# Mutating a minibinder against an FHA domain-containing protein

The starting design was a helical minibinder of 74 residues that laid its first and third helices against an FHA domain-containing protein from Trebouxiophyceae. All structures and binding outcomes described here were computed, not measured.

Target sequence: MEQENEPARANEVERGQQPQEEKPKGPDTIRLEAIAGPCTGSSYSKPGLQQLTVGRTRVSKLHIKDPSVSERHARISWNGEAWEVEDLGSSNGTLVNGSKLEGGGPAVTLKDGDVIQFGEESQLRVEITPVPNESVTVEEFLEAECHRLVQRLRGRAEQLANKLGADWAAEKAAMLACA

Starting design: NLDRKFMPILIRIRRAVESGDEEEAEAARREAIRVVREAYRSSSRGERRRVLELGRRLFAFEALAIEVLKEENQ

Folding the sequences together gives this model.
Amino acid sequence: MEQENEPARANEVERGQQPQEEKPKGPDTIRLEAIAGPCTGSSYSKPGLQQLTVGRTRVSKLHIKDPSVSERHARISWNGEAWEVEDLGSSNGTLVNGSKLEGGGPAVTLKDGDVIQFGEESQLRVEITPVPNESVTVEEFLEAECHRLVQRLRGRAEQLANKLGADWAAEKAAMLACA
Amino acid sequence: NLDRKFMPILIRIRRAVESGDEEEAEAARREAIRVVREAYRSSSRGERRRVLELGRRLFAFEALAIEVLKEENQ
Repeated sequence: MEQENEPARANEVERGQQPQEEKPKGPDTIRLEAIAGPCTGSSYSKPGLQQLTVGRTRVSKLHIKDPSVSERHARISWNGEAWEVEDLGSSNGTLVNGSKLEGGGPAVTLKDGDVIQFGEESQLRVEITPVPNESVTVEEFLEAECHRLVQRLRGRAEQLANKLGADWAAEKAAMLACA
Repeated sequence: NLDRKFMPILIRIRRAVESGDEEEAEAARREAIRVVREAYRSSSRGERRRVLELGRRLFAFEALAIEVLKEENQ
């Protein structure tokens, strides 16, 4: 259930604004990690795309196997400066940090660390990694990236430790019940 | 400029991790070897210490990337 497929240039970007004075880069890298709901632990990323459809089936770039998620639930798009999420008229709604989006309404800007809820249970944490600017040295980039990866490994180790502890607690309880 | 030579491979490695793509990470590892070799050959004597240190850090980053992918793709 972890497989995320390329490619997706199905949707066109609707933009009707003038370029900013400074030349924006992008898109920044976006990754989503399910932290609650049926898909907890899954991660979703499609680098290089500016638009990611969200839905219950594999038609969507981010397919979330949750019955409460609509087939065409939401769209996550790069607007030239930031990532945004737009609810496409879903049945059970989309929340960003607990605030419900208007179906078919304006997109809401996403920031690193935001939590999006699709449907009734599926909560995904947003991770946004900026495209490096010209002032970042390769040494600074390496230090930050290595630190981030170490923290991700530490988190996985903690998950394993917690699971092993829970398994032992269940085994111990079963043993005591049979005594 | 070493920043210009190294930054593309660093971004490629980050992208491989974010997409969960172990094959791309391995391809990036092979490219990283070429980047370090070429940077070493083309650098002045005074810059070669920096190239070797960047190479060491780059391969540590590669190793972390591969380990994360192994853990998350299980």

On binder helix 1, F6, M7, L10 and I11 covered a hydrophobic patch formed by target V138, F141 and L142. On helix 3, F61, L64 and V68 followed the target's helix from L142 to L153. Salt bridges bordered this core, including one from binder R14 to target E145. Each mutant was compared with the template, the best design up to that point.

## E31->D

Predicted affinity was essentially unchanged by E31->D. This position on binder helix 2 made no lasting contact with the target, whichever acidic side chain it carried. The starting design remained the template.

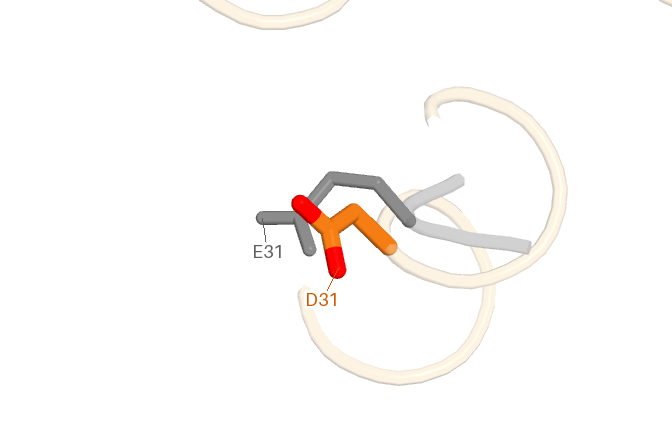
E31->D, with the old side chain gray and the new one orange; target residues, blue in the close-ups, are too distant to appear here. Here and below, any dashes link polar atoms that lie close in one sampled model; the discussion ignores those that don't recur across predictions.

## L10->F

The mutation L10->F was predicted to weaken binding greatly and was discarded. Leucine on binder helix 1 had nestled among target V138, F141 and L142, whereas the mutant could not be placed reliably. The rigid aromatic ring was probably too bulky for that space.

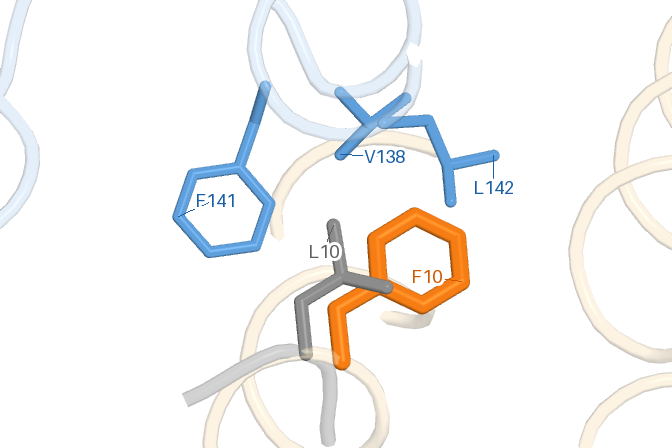
L10->F beside target V138, F141 and L142.

## L54->H/E72->K

With L54->H/E72->K, predicted affinity fell sharply, and the template stood. On binder helix 3, L54 had rested against target V138 and E139, while E72 formed salt bridges with target R31 and R152. The mutant had no dependable binding mode. A polar ring beside valine or a positive charge facing arginines could each have been harmful, but their effects were not separated.

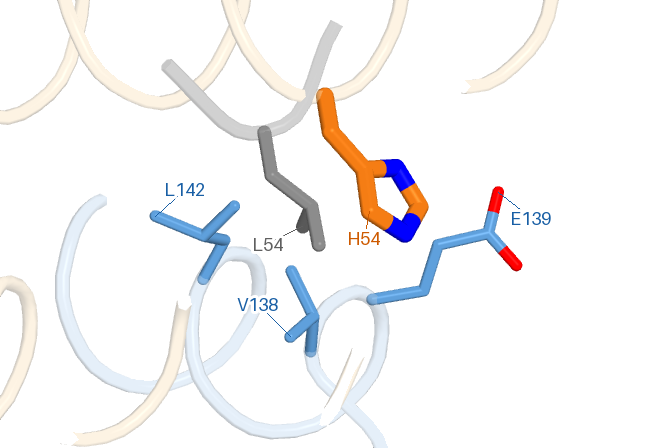
L54->H with target V138, E139 and L142.

## E18->P

Predicted affinity fell with E18->P, which was not kept. The glutamate on binder helix 1 had touched target T29 and paired with target R152, despite the like charge of target E127 nearby. The mutant's placement was uncertain. Proline cannot form that salt bridge and, lacking a backbone amide hydrogen, may also have disturbed the helix.

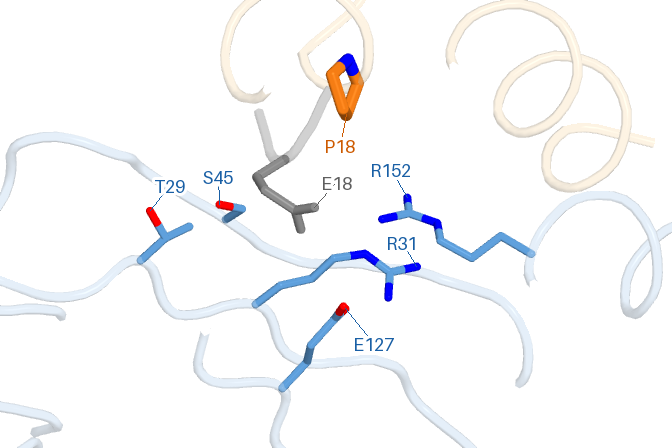
E18->P laid onto the template's pose, with target T29, R31, S45, E127 and R152.

## I11->V

I11->V left predicted affinity about level and was not adopted. Isoleucine on binder helix 1 had leaned on target F141, while the shorter valine only grazed target P132 and F141. The salt bridge from binder E18 to target R152 also disappeared, yet these losses carried no evident cost.

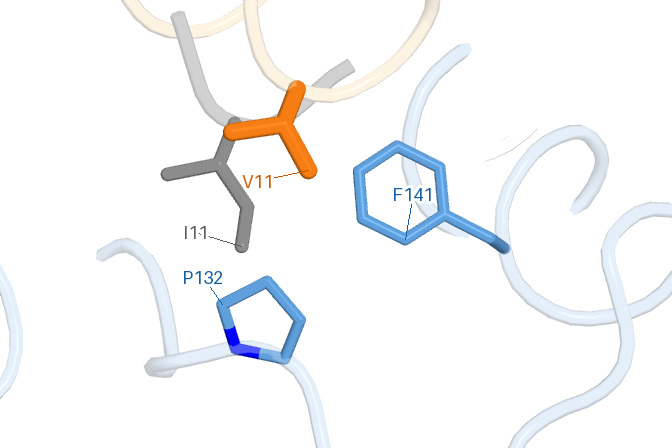
I11->V near target P132 and F141.

## A65->F

A large fall in predicted affinity ruled out A65->F. Alanine on binder helix 3 had just reached target L149, and no trustworthy arrangement emerged with phenylalanine. A light contact need not mean spare room: the ring probably crowded the facing helices.

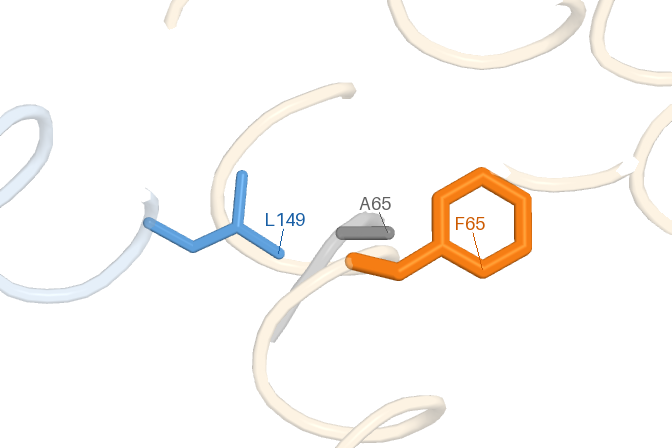
A65->F opposite target L149.

## A65->G

A65->G was predicted neither to strengthen nor to weaken binding appreciably. Glycine, like alanine, brushed target L149. Together with the phenylalanine mutant, this suggested that smallness mattered more here than the methyl group itself. The template kept alanine.

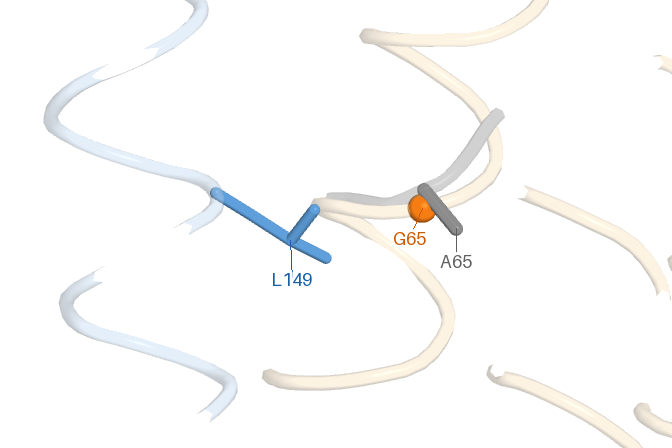
A65->G opposite target L149.

## D3->R/R45->P

Predicted affinity held steady with D3->R/R45->P, so the template stayed as it was. On binder helix 1, D3 had touched target V138 and hydrogen-bonded to its backbone, but lay near the like charge of target E139. Arginine instead bonded to the backbone of target N133 and V136 and lay against E134 and V138. Binder position 45, on helix 3, had no stable target contact before or after.

Elsewhere, binder E18 exchanged its salt bridge with target R152 for a hydrogen bond to target T29, and binder R57 left target L142. Gains and losses may have cancelled.

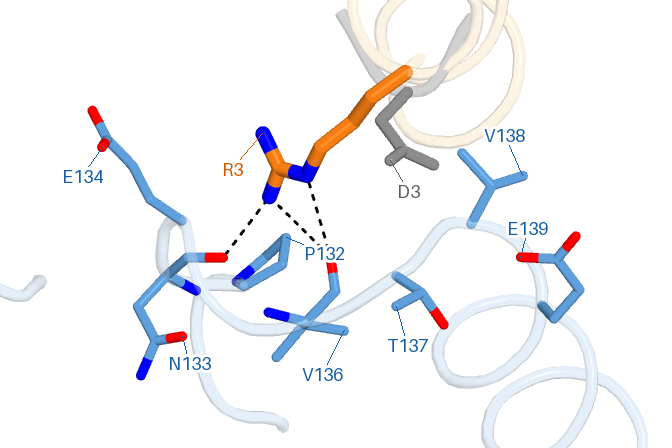
D3->R with target residues including N133, E134, V136, V138 and E139.

## L10->M

L10->M was predicted to weaken binding and was set aside. Methionine met target V138, F141 and L142, just as leucine had. Binder E71 gained contact with target R156, while binder E18 lost its salt bridge to target R152. Since both phenylalanine and the flexible methionine fared worse, the site seemed to prefer leucine's compact, branched shape.

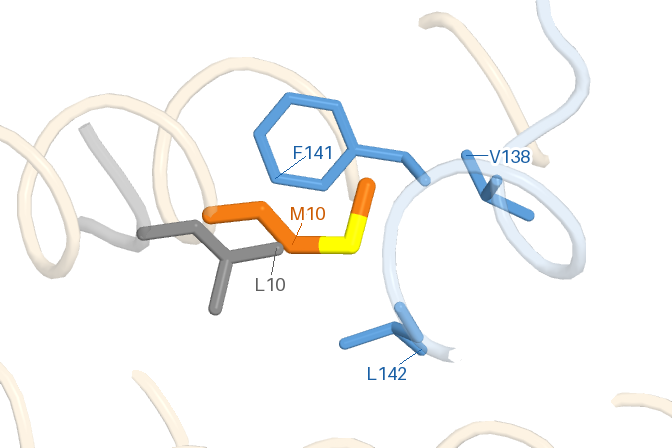
L10->M among target V138, F141 and L142.

## F6->L

Predicted affinity rose with F6->L, and this mutant became the template. Both side chains reached from binder helix 1 to target V138, so the contact changes lay elsewhere. Binder M7 now met target V136 and binder E18 gained a salt bridge with target R148, although binder E71 lost a backbone hydrogen bond to target R156. The smaller leucine may have let helix 1 settle more favorably.

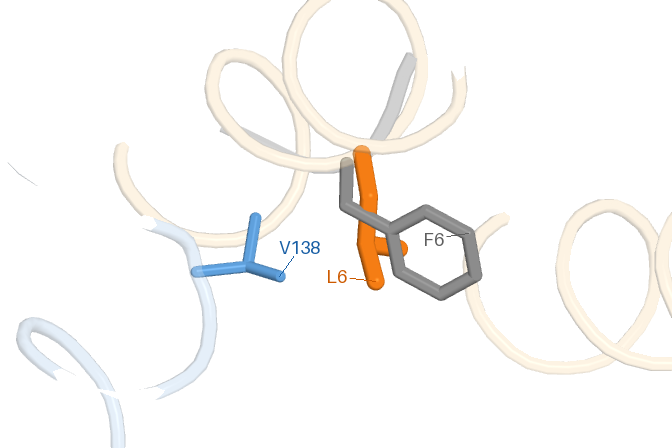
F6->L next to target V138.

## L54->K/E72->S

The pair L54->K/E72->S lowered predicted affinity and was dropped. Lysine kept leucine's contact with target V138 and formed a salt bridge with target E139, but binder R50 lost its own bridge to that glutamate. Binder D3 lost its hydrogen bond to target V138, and binder L6 its contact there. Serine gave up the bridges that E72 made in this template to target R152 and R156. The new charge pair apparently did not repay these losses, though neither mutation could be blamed alone.

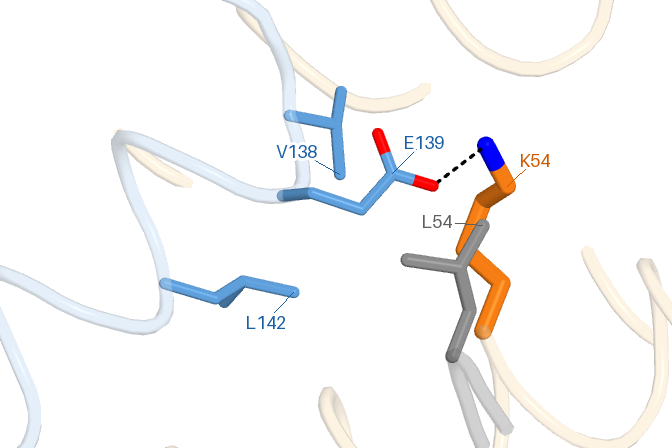
L54->K with target V138, E139 and L142.

## R56->K

R56->K made little difference to predicted affinity and was not retained. The exchange preserved a positive charge on binder helix 3, at a position where neither residue steadily engaged the target.

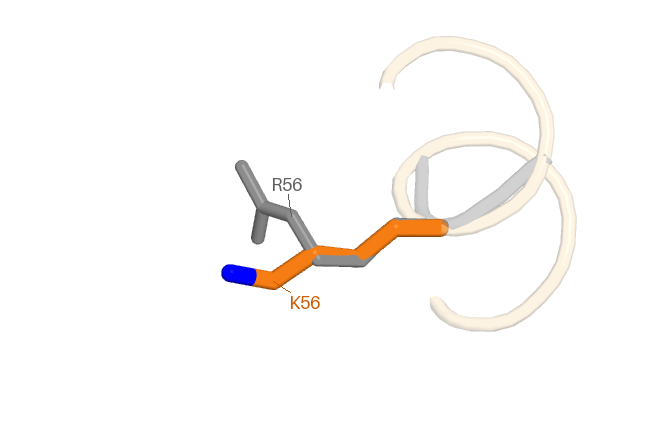
R56->K, with the template laid onto the mutant's pose and no target residue near enough to draw.

## D3->R/E23->A

D3->R/E23->A was predicted to strengthen binding, and both mutations joined F6->L in the template. Arginine again removed a negative charge near target E139 and replaced the hydrogen bond to target V138 with bonds to the backbone of N133 and V136, while touching E134 and V138. Position 23, on binder helix 2, had no persistent target contact in either form. Binder V68 gained contact with target R152, while binder M7 and L10 parted from target V136 and V138, respectively.

Arginine offered the more visible explanation, but it had brought no gain alongside R45->P. Because both the partner mutation and the template differed, credit could go only to the pair.

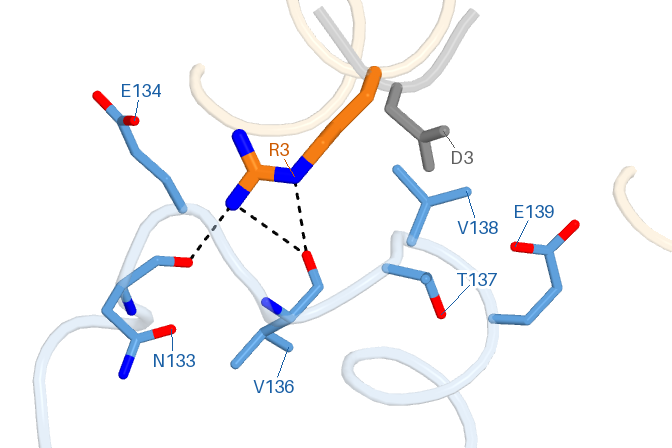
D3->R alongside target N133, E134, V136, T137, V138 and E139.

## I11->M

With I11->M, predicted affinity rose, and the mutation was carried forward. Isoleucine in this template contacted target P132 and F141, and methionine kept both partners. Its longer, flexible chain may have fitted their rings better, although shortening the residue to valine had cost little. Binder E71 also gained a salt bridge with target R156, so the benefit need not have been local.

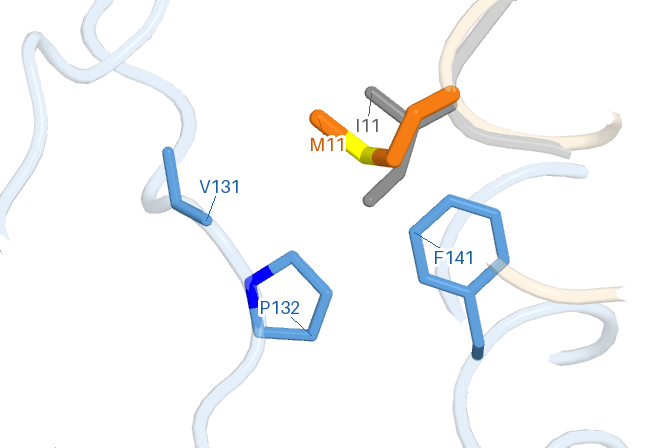
I11->M with target V131, P132 and F141.

## L58->I

Predicted affinity stayed about the same with L58->I, leaving the template unchanged. Leucine on binder helix 3 had only skimmed target L142, and isoleucine sat more firmly against it. Binder R14 gained a hydrogen bond to the backbone of target T129, but binder E71 lost its bridge to target R156, perhaps offsetting the gains.

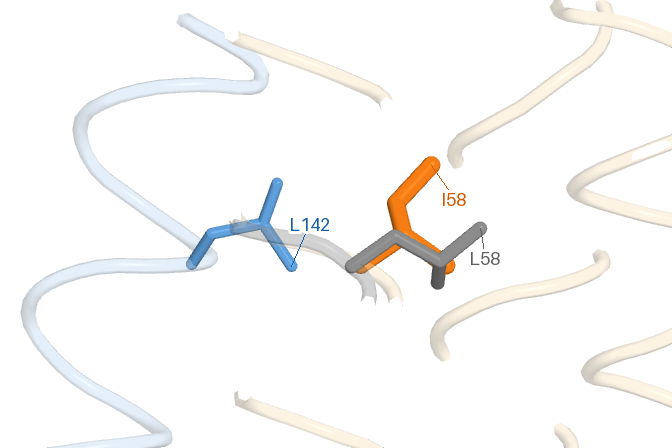
L58->I beside target L142.

## The final design and what the target favored

The best design carried D3->R/F6->L/I11->M/E23->A. Its predicted affinity was far above that of the starting design, and its interface was modelled with confidence.

Final design: NLRRKLMPILMRIRRAVESGDEAEAEAARREAIRVVREAYRSSSRGERRRVLELGRRLFAFEALAIEVLKEENQ

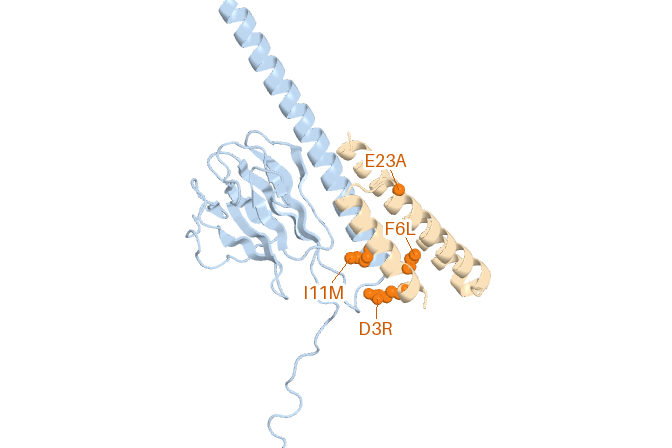
The final complex, with the target pale blue, the binder pale orange and the side chains that differ from the start as orange spheres.

The predictions favored a hydrophobic core spread over two binder helices. Binder M7, L10 and M11 covered target P132, V138, F141 and L142, with binder L54 also against V138. Binder F61, L64 and V68 followed target L142, C146, L149, V150 and L153, though these binder positions were never varied. Shape appeared to matter: the preferred binder residues were leucine at 6 and 10, methionine at 11 and a small residue at 65.

Around that core, the favored design matched the target's charges. Binder R3, adopted together with A23, reached target E134 and the neighboring loop backbone, and binder R14 paired with target E145. Binder E18, E71 and E72 met the basic stretch of target R148, R152 and R156. The predictions argued against phenylalanine at binder positions 10 and 65, methionine at 10, proline at 18, and replacing the hydrophobic L54 and acidic E72 together, while conservative swaps away from the interface offered no gain.